Scientist: A tyrosine sits among charged and nonpolar side chains on the helical surface of our target, the C-type cytochrome biogenesis protein CcmI from Acidobacteriota. The binder is a nanobody, numbered sequentially rather than by an antibody scheme.

The target sequence is MIAGLILAIAAFVYTFWPENSFASQRQKTRLDYLLERKEQLYENLRDLNFEYRAGKYPEEDYAAQRAVLESEAAQLLSEIDYLQQA

The starting nanobody is QVQLQESGGGLVQPGGSLRLSCAASGRISSDDSMSWFRQAPGKEREFVATASWSGGSAFYADSVQGRFTVSRDNAKNTVYLQMNSLKPEDTAVYYCAIINIFSPPSGADYWGQGTQVTVSS

Colleague: That tyrosine is the target's Y42, and the site also takes in L45, R66, E70, S71 and L77. All structures and binding outcomes here are predictions from modelled complexes, not measurements. Each mutant is compared with the template, the best design so far.

Scientist: What happens to affinity when T50L, F59I, I101M and D109V enter the binder together?

Colleague: Predicted affinity rises, and this becomes the template. In CDR2, L50 and I59 keep the contact with target S71, with L50 adding A67 and E70, and I59 adding A67 and V68. In CDR3, M101 keeps target E70 but trades L45 and R66 for Y42, while V109 puts a nonpolar group against target L77 in place of a charge. No single substitution can take the credit.

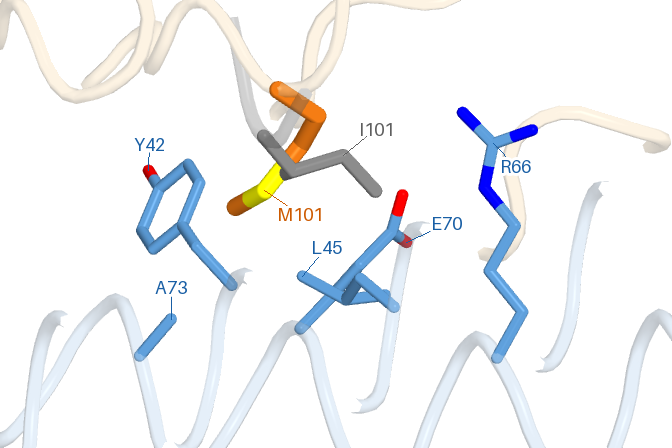
I101M near target Y42, L45, R66 and E70, with the old side chain gray, the new one orange and target residues blue. Here and below, any dashes link polar atoms that lie close in one sampled model; a bond that most other predictions lack is treated as absent in the text.

Scientist: Do S52N, S57T, M101F and F102P make it a better binder?

Colleague: No, a worse one is predicted, with no reliable placement on the target. The two CDR2 serines only graze the site, whereas M101 lies against target Y42 and E70, and F102 against L45, N49 and R66. The CDR3 substitutions may therefore matter more, but the effects can't be separated.

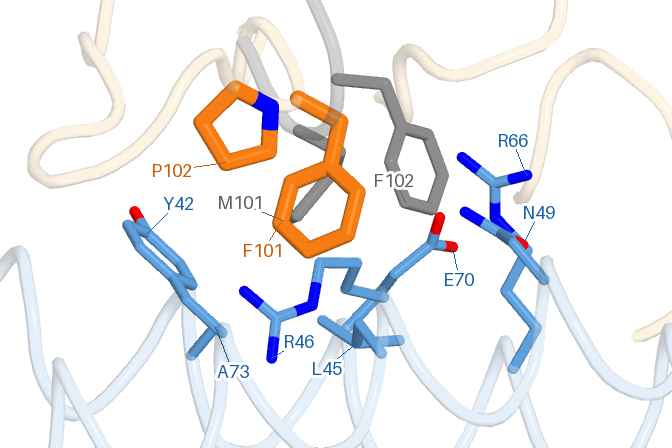
M101F and F102P beside target Y42, L45, N49, R66 and E70.

Scientist: Is L50F bad news for binding?

Colleague: Yes, the prediction is bad news. L50 nestles against target A67, E70 and S71, and with phenylalanine the binding position becomes uncertain. A rigid ring may be too bulky so close to the helix.

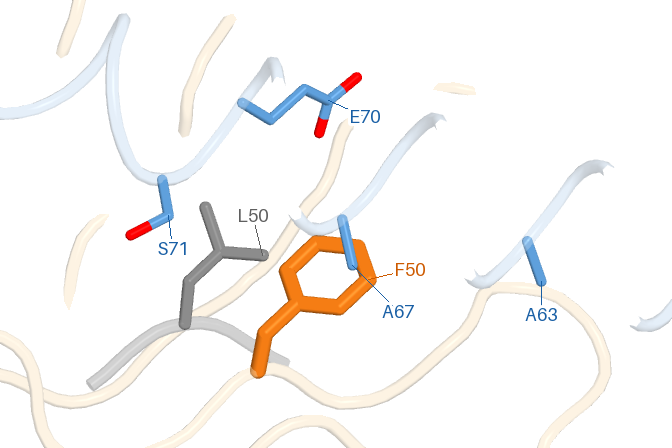
L50F near target A67, E70 and S71.

Scientist: Does G107L give a better or a worse binder?

Colleague: A better one in the model, and it becomes the template. This CDR3 glycine offers only a backbone hydrogen bond to target Y42. Leucine bonds through its backbone to target K38 instead and lays its side chain against Y42 and L77, probably covering nonpolar surface that glycine leaves open.

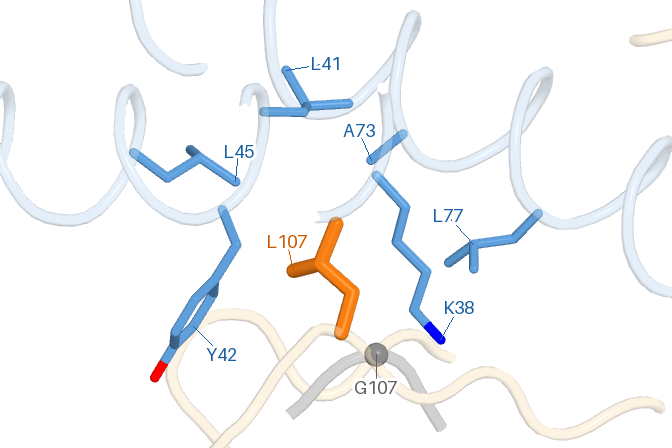
G107L among target K38, Y42 and L77.

Scientist: Does the S33E mutant bind more tightly than the template?

Colleague: No, far less tightly by prediction, and it finds no convincing pose. S33 in CDR1 rests against target E70, so glutamate would plausibly bring both crowding and charge repulsion.

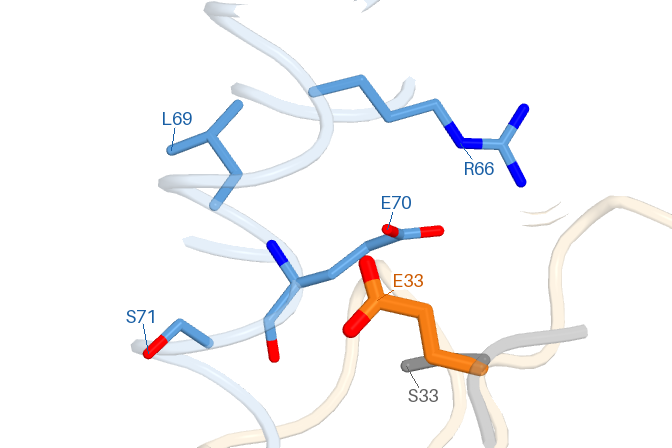
S33E near target R66 and E70, with the mutant laid onto the earlier design's pose.

Scientist: Is complex formation favoured or disfavoured by I59F, F102L, L107G and V109D?

Colleague: Strongly disfavoured in the model, with no trustworthy complex to inspect. The template's contacts with target A67, S71, L45, Y42 and L77 are all at stake. Undoing the helpful leucine at 107 probably contributes, but the blame can't be apportioned.

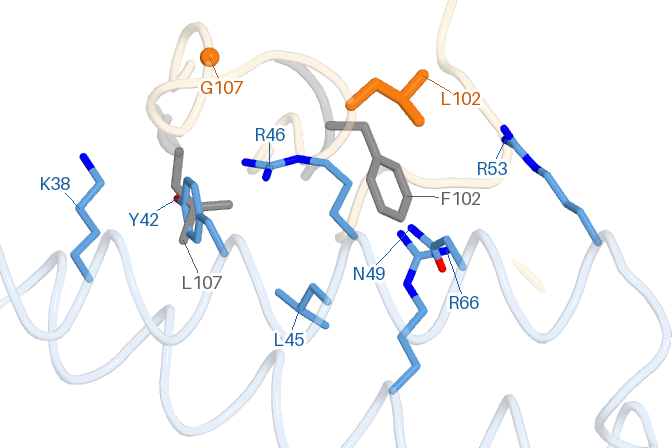
F102L and L107G near target K38, Y42, L45 and N49.

Scientist: What does S33G do to affinity?

Colleague: Predicted affinity falls sharply, and the pose is unresolved. Glycine removes the side chain that meets target E70 and may loosen the loop. Since glutamate also fares badly, the position seems to need serine's size or its hydroxyl.

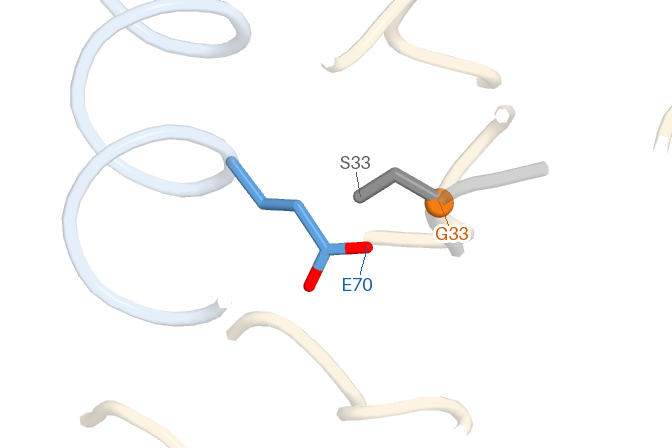
S33G opposite target E70, with the mutant laid onto the earlier design's pose.

Scientist: With L107 now in the template, does L50F make a better binder?

Colleague: No, a far worse one is expected. The binder shifts, and position 50 touches target A67 instead of E70. Some new contacts form, but binder D31 loses a salt bridge to target R66 and framework F37 leaves target S78. This again suggests too little room for a ring.

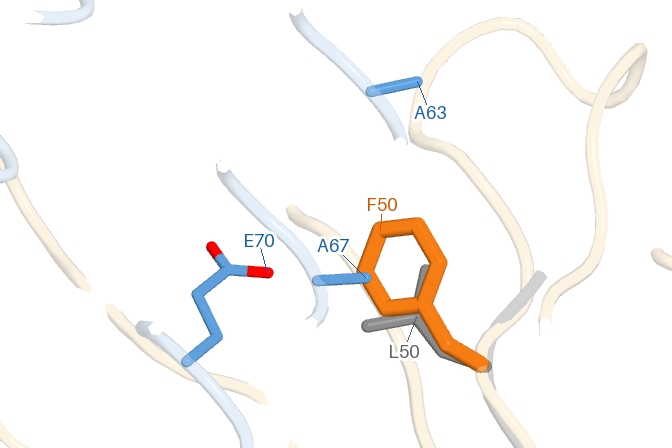
L50F near target A67 and E70, with the old binder laid onto the new pose.

Scientist: Is L107K bad news for binding?

Colleague: Yes, very bad news in the prediction. Lysine keeps target Y42 and forms a salt bridge with E39, but gives up L77 and the backbone bond to K38. Binder I99 also leaves L77. An exposed ion pair apparently can't repay the lost nonpolar packing.

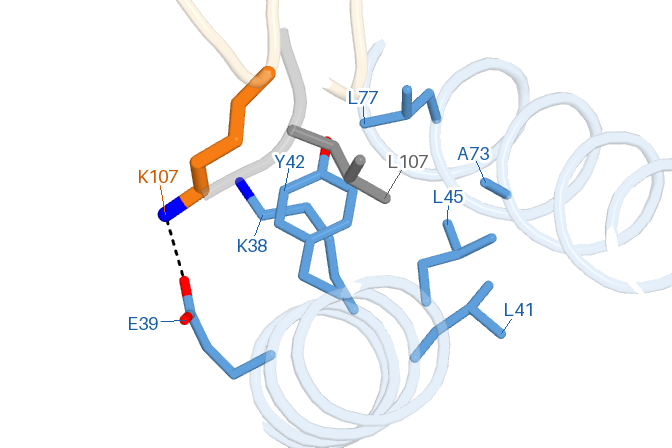
L107K near target K38, E39, Y42 and L77.

Scientist: Is the binder better or worse with F102E?

Colleague: Worse, as computed. The ring's contacts with target L45, N49 and R66 give way to a backbone hydrogen bond to Y42, and binder D31 loses its salt bridge. Despite the arginines nearby, this spot seems to prefer a broad nonpolar face to an acid.

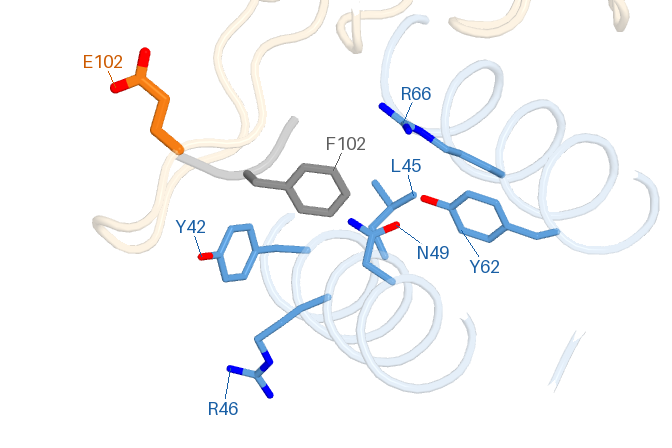
F102E near target Y42, L45, N49 and R66.

Scientist: Does a mutant with L50Y, F102W, P104G and L107T bind more tightly?

Colleague: No, it is predicted to bind much less tightly, and it has no dependable pose. Rings grow or appear at 102 and 50, the side chain on target Y42 and L77 shrinks, and CDR3 loses a proline that only brushes Y42. Any of these could be responsible.

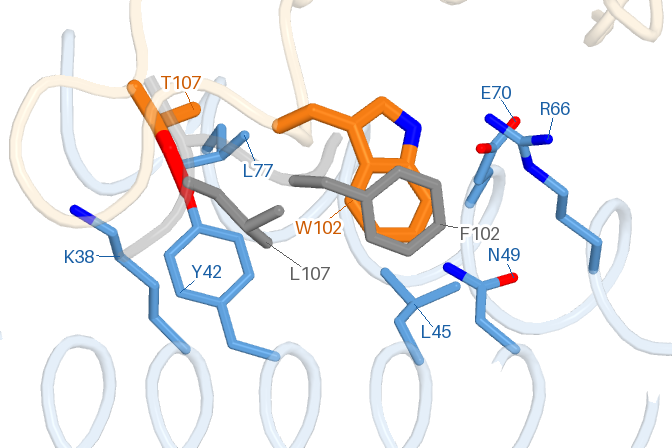
F102W and L107T beside target Y42, L45, N49 and L77.

Scientist: Does L50T favour or disfavour the complex?

Colleague: It favours the modelled complex, so the starting threonine returns to the template. Here leucine touches only target E70, whereas threonine reaches both E70 and S71. Binder S33 gains a hydrogen bond to E70 and framework F47 regains S71, though F102 leaves target R66. A small polar side chain probably lets its neighbours settle against the helix.

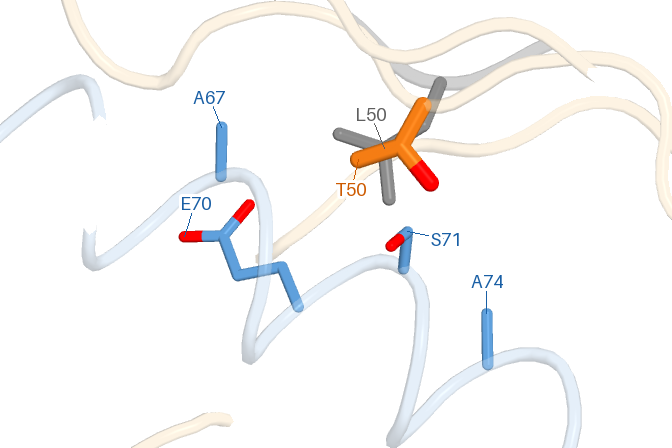
L50T beside target E70 and S71.

Scientist: How does affinity respond to L107D?

Colleague: Computed affinity drops steeply. Aspartate stays on target Y42 and makes a salt bridge to K38, but binder S106 loses its hold on Y42 and S33 its hydrogen bond to E70. With both charges faring badly, nonpolar character seems to count here.

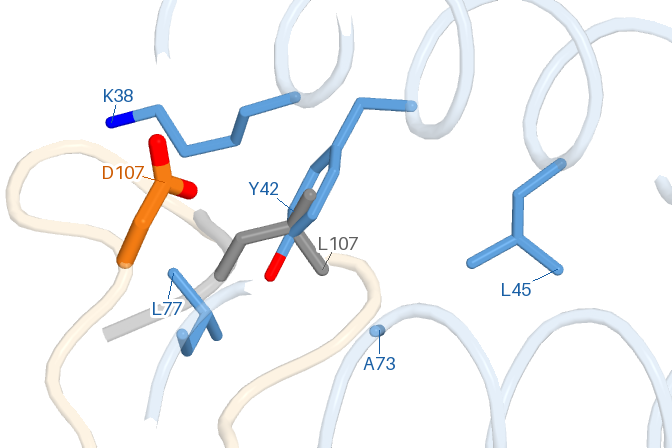
L107D near target K38, Y42 and L77.

Scientist: Does L107Y improve the binder?

Colleague: No, the prediction is far worse, with no settled pose. Leucine fits against target K38 and Y42, and a long, flat tyrosine may not fit the same space.

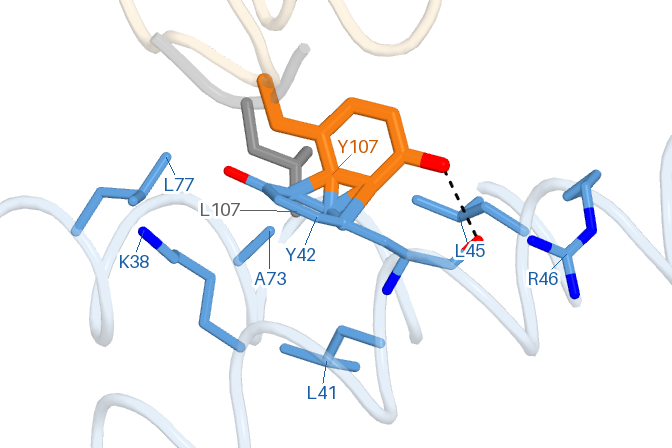
L107Y among target K38, Y42, L45 and L77.

Scientist: Is I59L bad news for binding?

Colleague: Yes, very bad news in the model. Leucine keeps target A67 and V68 but loses S71, and binder T50 slips from E70 and S71 toward A67. The two side chains are isomers, so isoleucine's branch close to the backbone probably matters for seating CDR2.

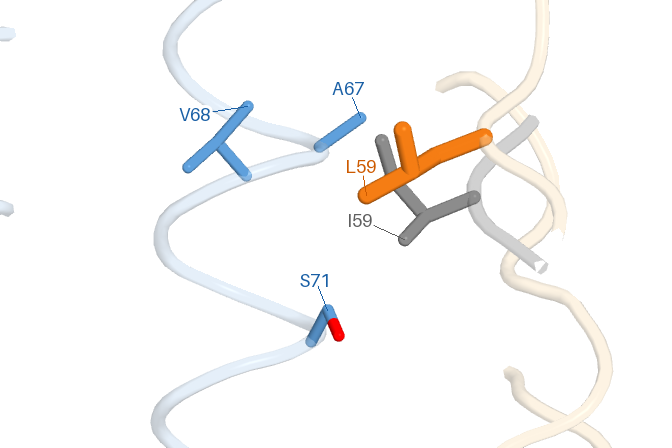
I59L against target A67, V68 and S71.

Scientist: Does V109P leave us a better or a worse binder?

Colleague: Neither; predicted binding stays comparable, and the template keeps valine. Both residues touch target L77, which suggests that either compact nonpolar side chain will serve.

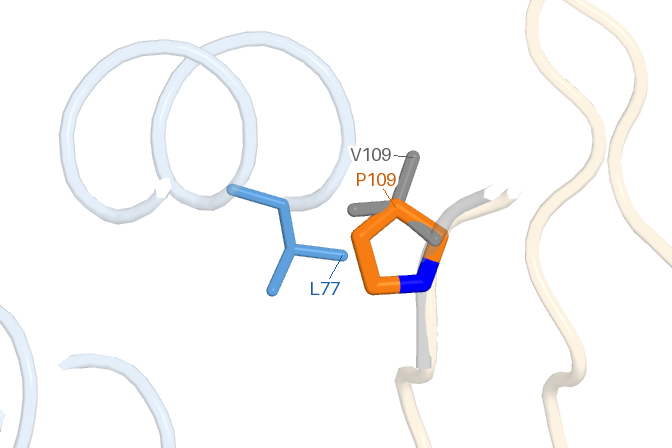
V109P beside target L77.

Scientist: Does the D31Q mutant hold the target more tightly?

Colleague: No, less tightly by prediction. This CDR1 position keeps its backbone hydrogen bond to target R66, but the salt bridge becomes a neutral hydrogen bond, and binder S33 loses its bond to E70. The negative charge appears useful here.

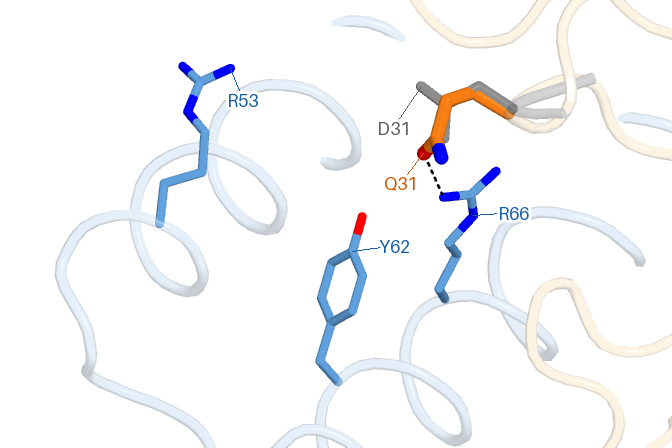
D31Q near target R53, Y62 and R66.

Scientist: Is complex formation favoured or disfavoured by M101I?

Colleague: Favoured in the prediction, so isoleucine comes back into the template. Both side chains lie against target L45 and E70, so the contacts don't explain the gain. Isoleucine's lower flexibility may help.

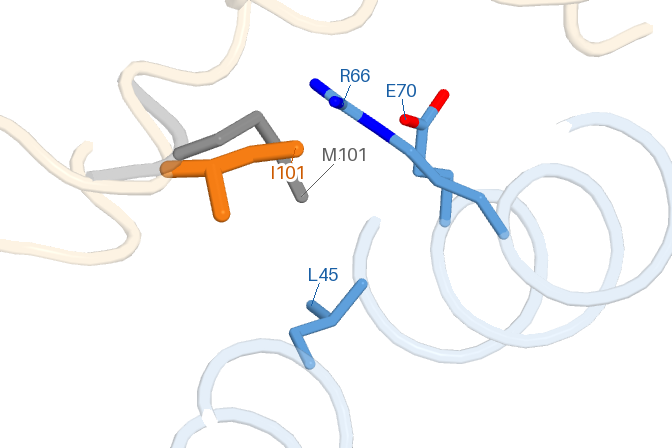
M101I near target L45, R66 and E70.

Scientist: What happens to affinity with F102L?

Colleague: Predicted affinity falls. Leucine keeps target L45 and N49 and even adds R46, so lost partners are not the explanation. The flat ring may simply cover this surface better.

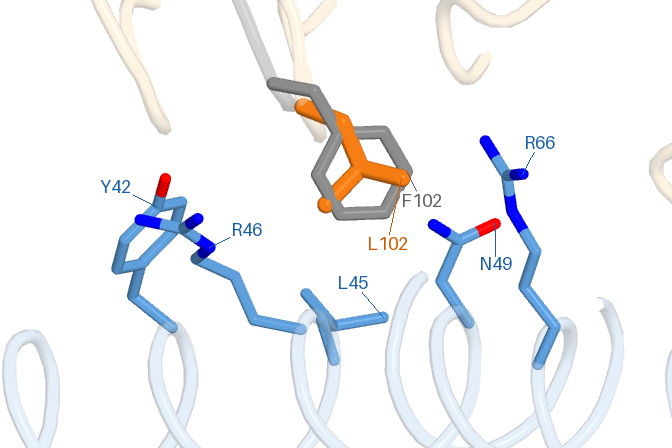
F102L near target L45, R46 and N49.

Scientist: Which design comes out best overall?

Colleague: The template left after M101I, which is predicted to bind far better than the start, with a confidently modelled interface. It differs from the start only by F59I, G107L and D109V.

Its sequence is QVQLQESGGGLVQPGGSLRLSCAASGRISSDDSMSWFRQAPGKEREFVATASWSGGSAIYADSVQGRFTVSRDNAKNTVYLQMNSLKPEDTAVYYCAIINIFSPPSLAVYWGQGTQVTVSS

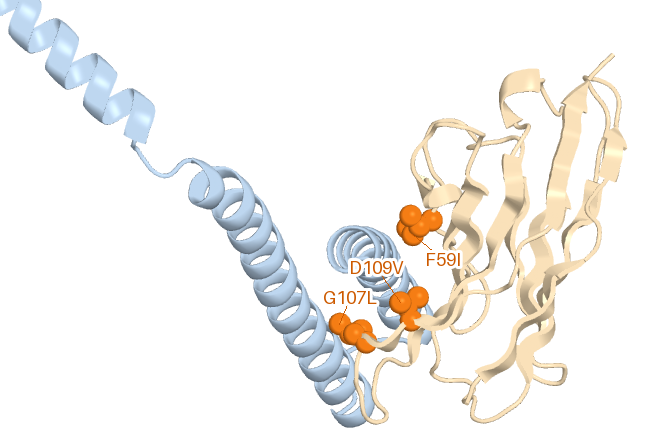
The whole final complex, with the target pale blue, the binder pale orange and the side chains that differ from the start as orange spheres.

Scientist: So what does this target want from a binder?

Colleague: The predictions favour a well-fitted nonpolar CDR3: leucine at 107 against target K38, Y42 and L77, phenylalanine at 102 over L45 and N49, isoleucine at 101 on L45 and E70, and valine or proline at 109 on L77. Around target E70 and S71 they favour small hydroxyl side chains, the binder's S33 and T50, with I59 alongside and the acidic D31 paired with target R66. Binder W53 and S54 reach target E59, and framework F37, F47 and W111 cover the stretch from target S71 to S78, though none of these is varied.

The predictions argue against a ring at binder position 50, a charge or tyrosine at 107, glutamate or glycine at 33, leucine at 59, glutamate or leucine at 102, and glutamine at 31. In these models, a new salt bridge is no substitute for a side chain that fits.